The target is the small ribosomal subunit protein bS6.

Target sequence: MPLYEHVMIARQDLSNSQAEGLIEHFGAVLSDNGGKLVDQEYWGVKTMAYKINKNRKGHYAFLRSDAPSSAVQEMERLMRLHDDVMRVLTIKVEEHAEGPSVQMQKRDERDNRRERR

Starting nanobody, numbered sequentially along its chain: EVQLLESGGGLVQPGGSLRLSCAASGFTLSDYSMSWVRQAPGKGPEWVSGIFESFGLLYYARSVKGRFTISRDNSKNTLYLQMNSLRAEDTAVYYCARSESLDTVSVDEGGIDYRGQGTLVTVSS

Co-folded model of the target and the binder:
Amino acid sequence: MPLYEHVMIARQDLSNSQAEGLIEHFGAVLSDNGGKLVDQEYWGVKTMAYKINKNRKGHYAFLRSDAPSSAVQEMERLMRLHDDVMRVLTIKVEEHAEGPSVQMQKRDERDNRRERR
Amino acid sequence: EVQLLESGGGLVQPGGSLRLSCAASGFTLSDYSMSWVRQAPGKGPEWVSGIFESFGLLYYARSVKGRFTISRDNSKNTLYLQMNSLRAEDTAVYYCARSESLDTVSVDEGGIDYRGQGTLVTVSS
Repeated sequence: MPLYEHVMIARQDLSNSQAEGLIEHFGAVLSDNGGKLVDQEYWGVKTMAYKINKNRKGHYAFLRSDAPSSAVQEMERLMRLHDDVMRVLTIKVEEHAEGPSVQMQKRDERDNRRERR
Repeated sequence: EVQLLESGGGLVQPGGSLRLSCAASGFTLSDYSMSWVRQAPGKGPEWVSGIFESFGLLYYARSVKGRFTISRDNSKNTLYLQMNSLRAEDTAVYYCARSESLDTVSVDEGGIDYRGQGTLVTVSS
């Protein structure tokens, strides 16, 4: 079964729990279409490189999936139609990394340094 | 009109370094998400690294993370791939590639609308 990583950006005026709910929603879309959401991370509100529909920030979510391409295509189709989803990145990978993404690792390392001085 | 010209490939020993360049013309490189893709002899294409400008992300395949660095020089409209600690399994033709869409980018599903001719990297003793 093909393996994918996904990044979804949702509009900034959502609450954190609303953004996390989108992750659950699209994970269910994968499951309903023969796929499996293997892992997920919420990266928080981040600044985008340029404005999307007058937005400068968005809620970033990261998903790892084991899914047929048809399930990924359906999830992407529904994401494009969803009013709260601004951008979607899908990358086919040969294997899933274990543990947190680099984005989560960098944030944790910075916070630890500040706490430790 | 739209052109991507890769260069900088060559023969290098294991542990060595190379810097690949991709000169873009016919479009402004910073307006697009850009990737490096490689194809080893007898194998299918493998995505290596991407600079996804509209997402504000740099992304690396696990096999090259920590060894390769993607970058761009907007004044030269040029994309780069710095490759360090090269291994035999890095031997491939390397292509730079432009994504078709700004809001939905899929490197597997035909989201690449153009790629260059490639530059050969051979890592051998």

All structures and binding changes described here were computed predictions, not measurements.

The first mutant combined F52W in CDR2 with E109H in CDR3. Binder F52 lay against target L89 and I91, while binder E109 had no consistent partner. The mutant was expected to be a weaker binder than the starting design, which remained the reference, the best design so far. It could not be placed reliably on the target, so neither edit could be singled out.

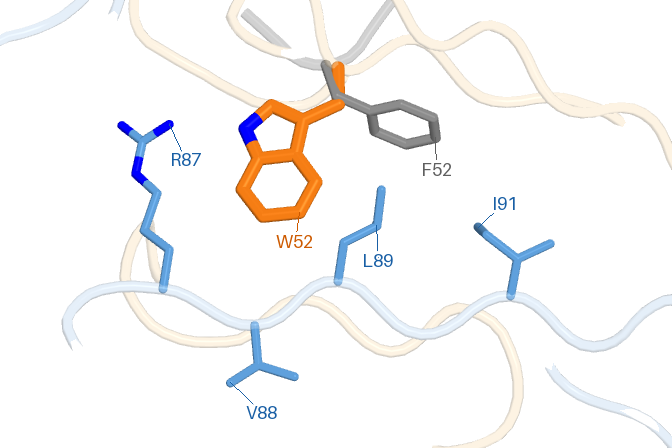
F52W, with the old side chain in gray, the new one in orange, and target R87, V88, L89 and I91 in blue. Here and below, any dashes link polar atoms that lie close in one sampled model; some don't hold up in repeat predictions, and the text doesn't count them.

E53W and V107Q were made together. In CDR2, E53 touched target A49; in CDR3, V107 formed a backbone hydrogen bond with target T90 and rested on I91. A far weaker binder was expected. No dependable pose emerged, and the cause could have been the bulky tryptophan, the polar glutamine beside a hydrophobic strand residue, or both.

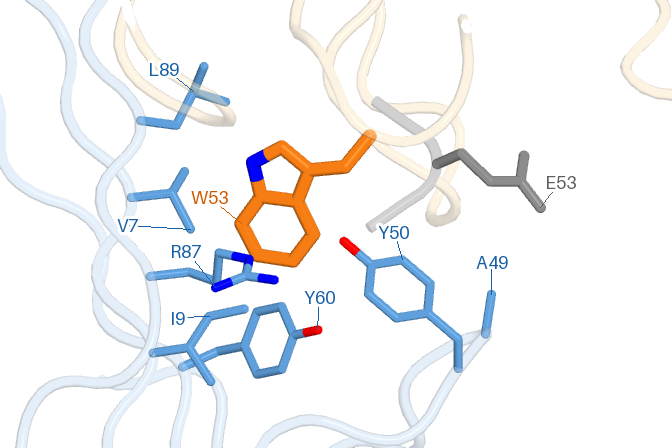
E53W, shown with target A49, Y50, Y60 and R87.

G56N in CDR2 came with S106T in CDR3. Binder G56 only grazed target A49, as binder S106 did target E76 and T90. This mutant was expected to be a stronger binder and became the reference. Binder T106 hydrogen-bonded to target E76 and sat against T90, and binder T104 gained contact with target V88. The new asparagine lightly brushed target T47, A49 and Y60. Threonine's added methyl may have helped position its hydroxyl, although the two edits were not tested separately.

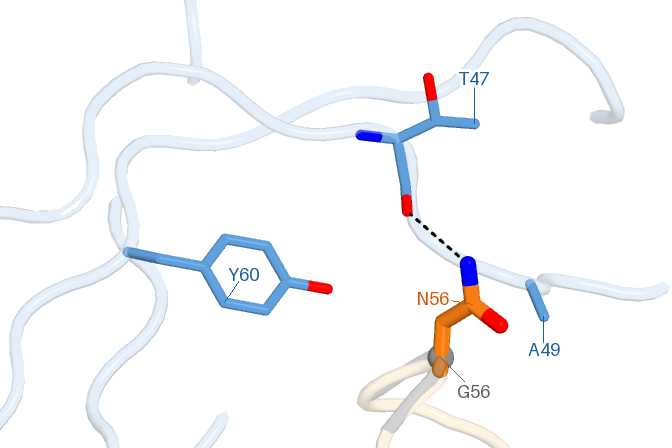
G56N, shown with target T47, A49 and Y60.

D103S changed a CDR3 aspartate that formed a salt bridge with target R87 and a backbone hydrogen bond with V88. The result was expected to be a weaker binder than the reference. Serine kept the backbone bond and still touched target R87, but could not pair with its charge, the likely cost. Elsewhere, binder T104 lost contact with target E76 and V88, while binder N56 reached target M48.

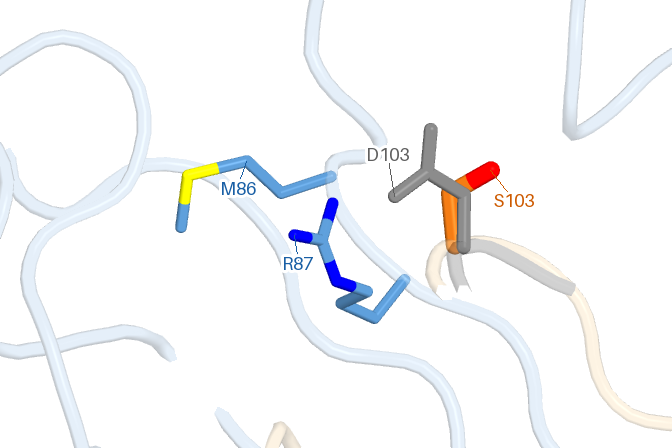
D103S, shown with target M86 and R87.

T106D replaced the CDR3 threonine that hydrogen-bonded to target E76 and leaned on T90. Binding was expected to weaken. The aspartate lay against target K92 instead, and the pose shifted: binder D103 moved its backbone bond from target V88 to T90, and binder T104 left target E76 and R80. Repulsion between the new carboxylate and target E76 plausibly pushed the loop out of register.

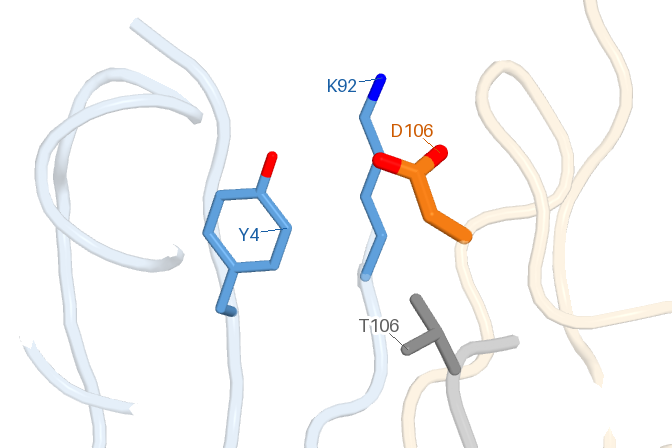
T106D, with the old binder laid onto the new pose, beside target Y4 and K92.

D103L put leucine in place of the binder aspartate that paired with target R87 and bonded to the backbone of V88. This mutant was also expected to be a weaker binder. Leucine made only glancing contact with either residue, suggesting that a hydrophobic side chain was a poor substitute for a charge next to the arginine.

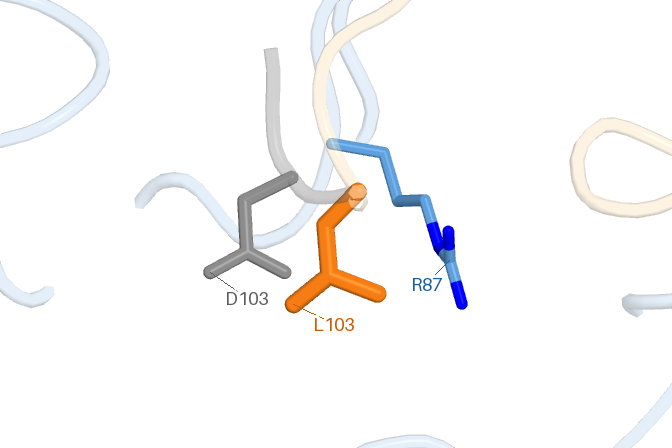
D103L, shown with target R87.

F55Y added a hydroxyl to a CDR2 ring nestled among target V7, I9, R87, V88 and L89, at a position whose backbone hydrogen-bonded to target Y60. The mutant was expected to be a far weaker binder. With no reliable pose, its contacts were unknown. The largely hydrophobic pocket probably offered the hydroxyl too little room or no hydrogen-bonding partner.

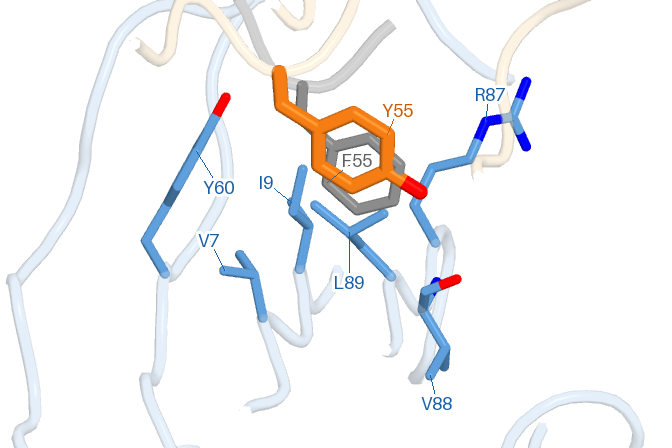
F55Y, shown with target V7, I9, Y60, R87, V88 and L89.

S54Y in CDR2 was paired with T106Q in CDR3. Binder S54 touched target Y50, and binder T106 engaged target E76 and T90. The pair was expected to give a weaker binder. Tyrosine contacted target Y50 and R87, while glutamine stayed on T90 but lacked the hydrogen bond to E76. The pose shifted, and binder T104 lost target R80. Either the missing bond or the added bulk could have been responsible.

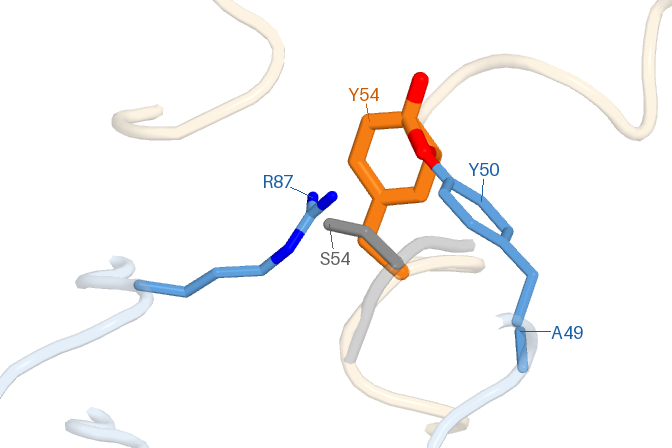
S54Y, shown with target A49, Y50 and R87.

S54W and N56A both fell in CDR2, where S54 rested on target Y50 and N56 skimmed target T47, A49 and Y60. Again the expectation was a weaker binder. Tryptophan reached target Y50 and I52, alanine held no lasting contact, and the binder moved on the target. The large ring may have displaced the loop, though removing the asparagine could also have mattered.

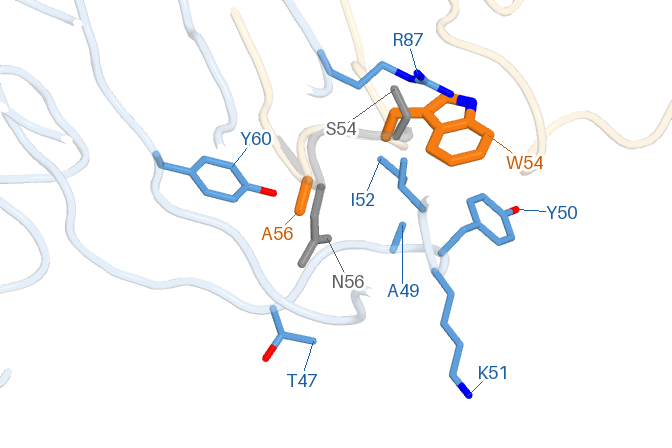
S54W and N56A, shown with target T47, A49, Y50, I52 and Y60.

F52W was next made alone, enlarging the CDR2 ring that covered target L89 and I91. It was expected to be a far weaker binder than the reference. No trustworthy placement was found. This time the loss belonged to the tryptophan alone, which was presumably too large for the space over the target strand.

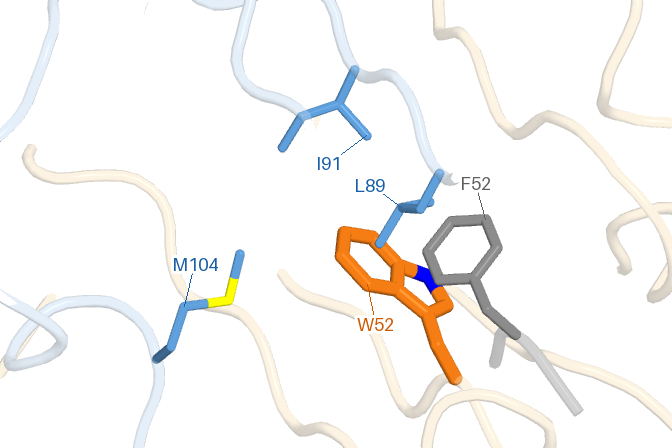
F52W, shown with target L89, I91 and M104.

L57F in CDR2 accompanied T104V in CDR3. Binder L57 sat against target V7 and W43, and binder T104 against target E76, R80 and V88. The mutant was expected to bind more weakly. Both new residues kept the same partners, so the contacts did not explain the result.

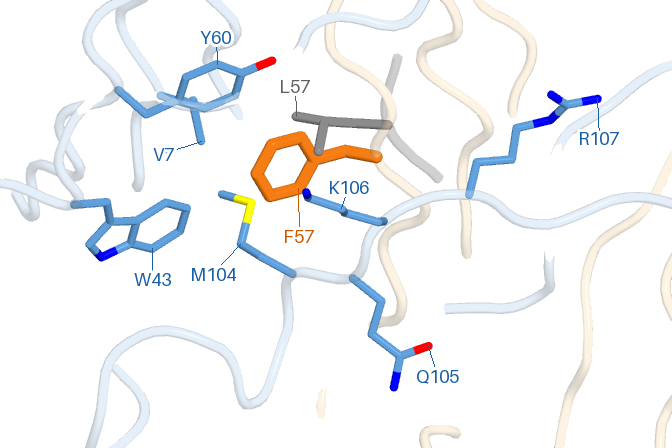
L57F, shown with target V7, W43 and Y60.

S54D and N56I replaced the binder serine beside target Y50 and the binder asparagine loosely touching target T47, A49 and Y60. A weaker binder was expected. The aspartate formed a salt bridge with target R87 and bonded through its backbone to Y60, while isoleucine met target K46 and Y60. In the shifted pose, however, binder D103 lost its own bridge to target R87, and binder F55 its bond to target Y60. The new interactions seemed to compete with existing ones rather than add to them.

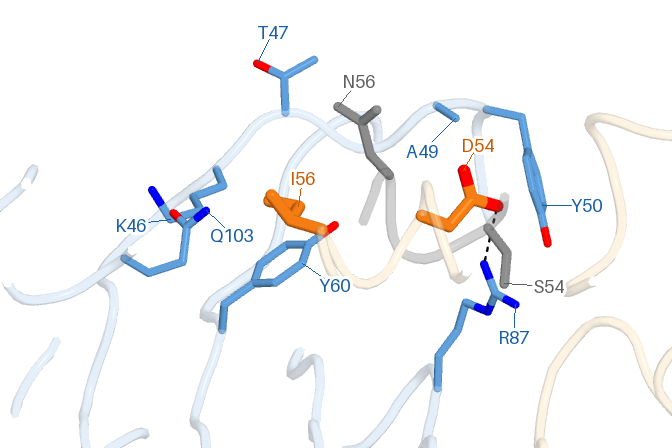
S54D and N56I, shown with target K46, Y50, Y60 and R87.

S54N in CDR2 was combined with L102G in CDR3. Binder S54 contacted target Y50, and binder L102 only just reached target R87. This mutant was expected to be a stronger binder, and both edits entered the reference. Asparagine lay against target R87, while glycine had no regular contact. Binder Y59 and R62 gained target F62 and E98 respectively, though binder T104 lost target V88. A modest, neutral amide may have suited the space by the arginine, or glycine may have relaxed CDR3; their shares could not be separated.

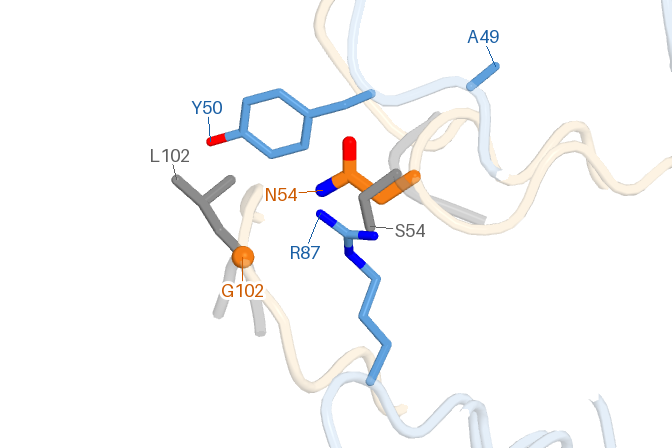
S54N and L102G, shown with target A49, Y50 and R87.

D103E lengthened the CDR3 side chain that formed a salt bridge with target R87, beside the backbone bond to V88. The mutant was expected to be a weaker binder than the new reference. Glutamate kept the backbone bond and touched the arginine, but the salt bridge was gone. Together with the serine and leucine results, this suggested that the position needed both aspartate's charge and its short reach.

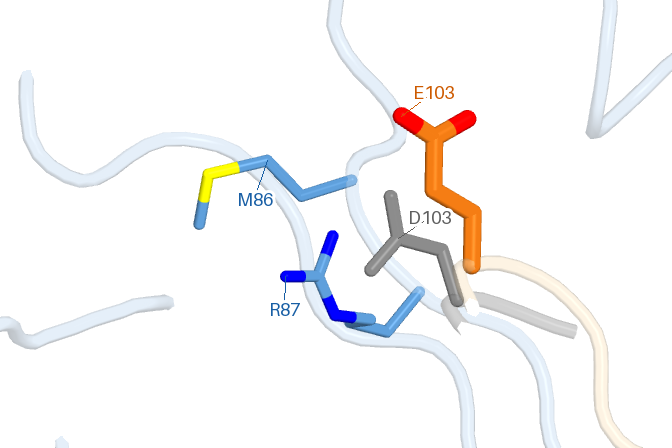
D103E, shown with target M86 and R87.

Y59M exchanged a CDR2 tyrosine that hydrogen-bonded to target E5 and lay against E5, F62 and I91. A stronger binder was expected, and the mutant became the reference. Methionine gave up target E5, kept F62 and I91, and added V7. A flexible nonpolar chain probably fitted this hydrophobic patch well enough to outweigh the lost hydrogen bond.

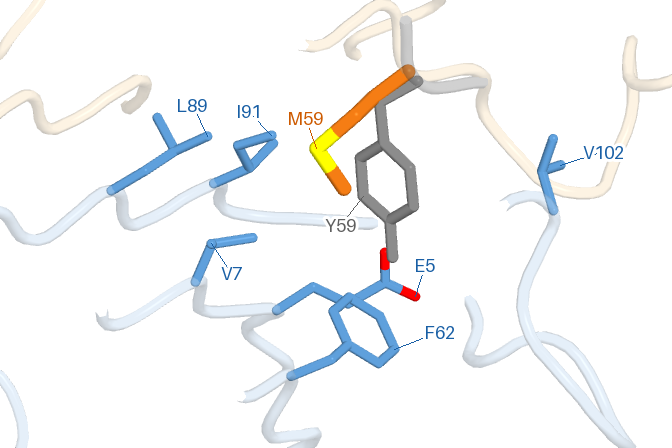
Y59M, shown with target E5, V7, F62 and I91.

E53K in CDR2 was tried with V105I in CDR3. Binder E53 made marginal contact with target A49, while binder V105 paired with the backbone of target V88 and T90 and rested on L89. The combination was expected to be a weaker binder. These contacts all survived, and binder F55 picked up target V7, leaving the loss without a clear structural explanation.

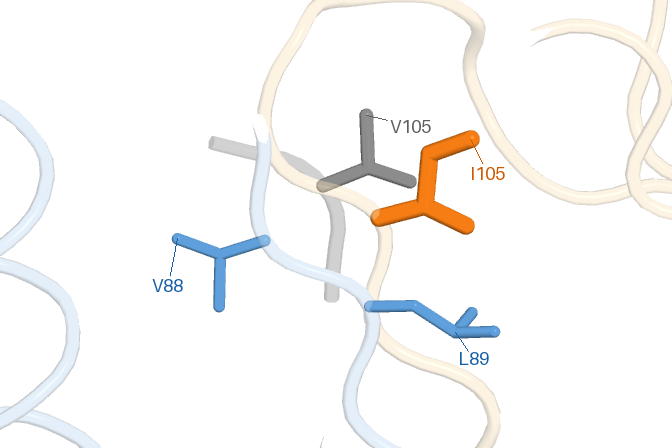
V105I, shown with target V88 and L89.

F52L and N56D were made together in CDR2. Binder F52 covered target L89 and I91, and binder N56 by now hydrogen-bonded to the backbone of target T47 and touched M48 and A49. The mutant was expected to be a far weaker binder. It had no credible pose to inspect. Leucine may have filled the ring's space poorly, and aspartate lacks the amide hydrogens that let asparagine donate a bond to a backbone carbonyl.

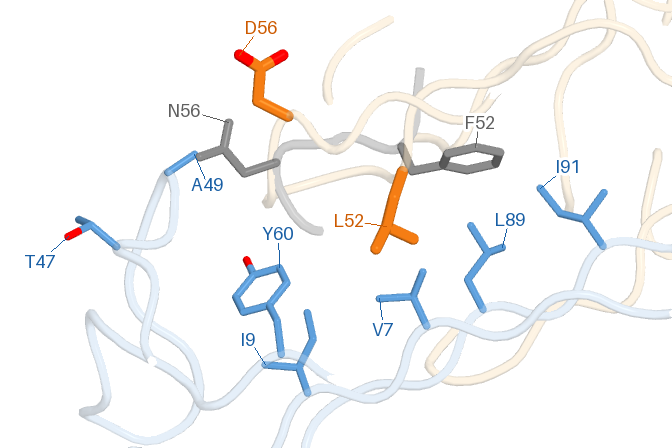
N56D and F52L, shown with target T47, A49, L89 and I91.

The best design overall was the Y59M mutant, which also carried S54N, G56N, L102G and S106T. It was expected to be a far stronger binder than the starting nanobody, and its interface was predicted with moderate confidence.

Final sequence: EVQLLESGGGLVQPGGSLRLSCAASGFTLSDYSMSWVRQAPGKGPEWVSGIFENFNLLMYARSVKGRFTISRDNSKNTLYLQMNSLRAEDTAVYYCARSESGDTVTVDEGGIDYRGQGTLVTVSS

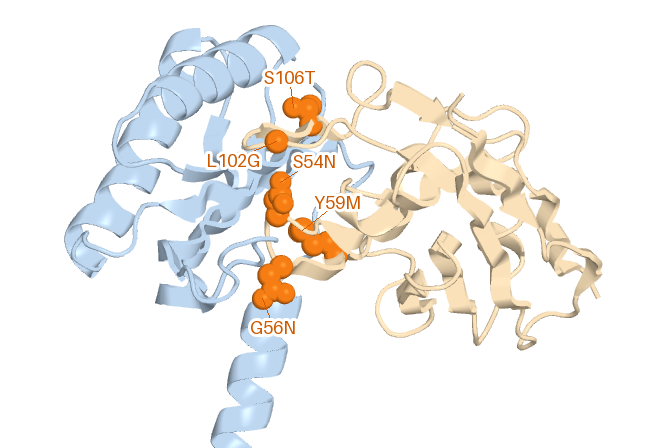
The whole final complex, with the target in pale blue, the binder in pale orange, and side chains that differ from the start as orange spheres.

The predictions favored a binder that paired its CDR3 backbone with the target strand from V88 to K92, through binder D103, V105 and V107. Polar side chains flanked this pairing. Aspartate at binder position 103 bridged to target R87 and outperformed every replacement tried, threonine at 106 bonded to target E76, and binder E109 bridged to target K92.

In CDR2, they favored closely fitting hydrophobic side chains over the target's sheet: phenylalanine at 52 on target L89 and I91, phenylalanine at 55 by target I9 and L89, leucine at 57 on target V7 and W43, and methionine at 59 on target V7, F62 and I91. Neutral asparagines at binder positions 54 and 56 reached target R87 and T47, although each arrived alongside another edit.

The clearest things to avoid in the binder were tryptophan at 52, a hydroxyl on the ring at 55, loss of the salt bridge at 103, and a negative charge at 106. Bulky or acidic residues at 54 also looked unfavorable, but only on the evidence of paired edits. Every mutant that settled into a shifted pose was expected to be a weaker binder, even when it gained new contacts.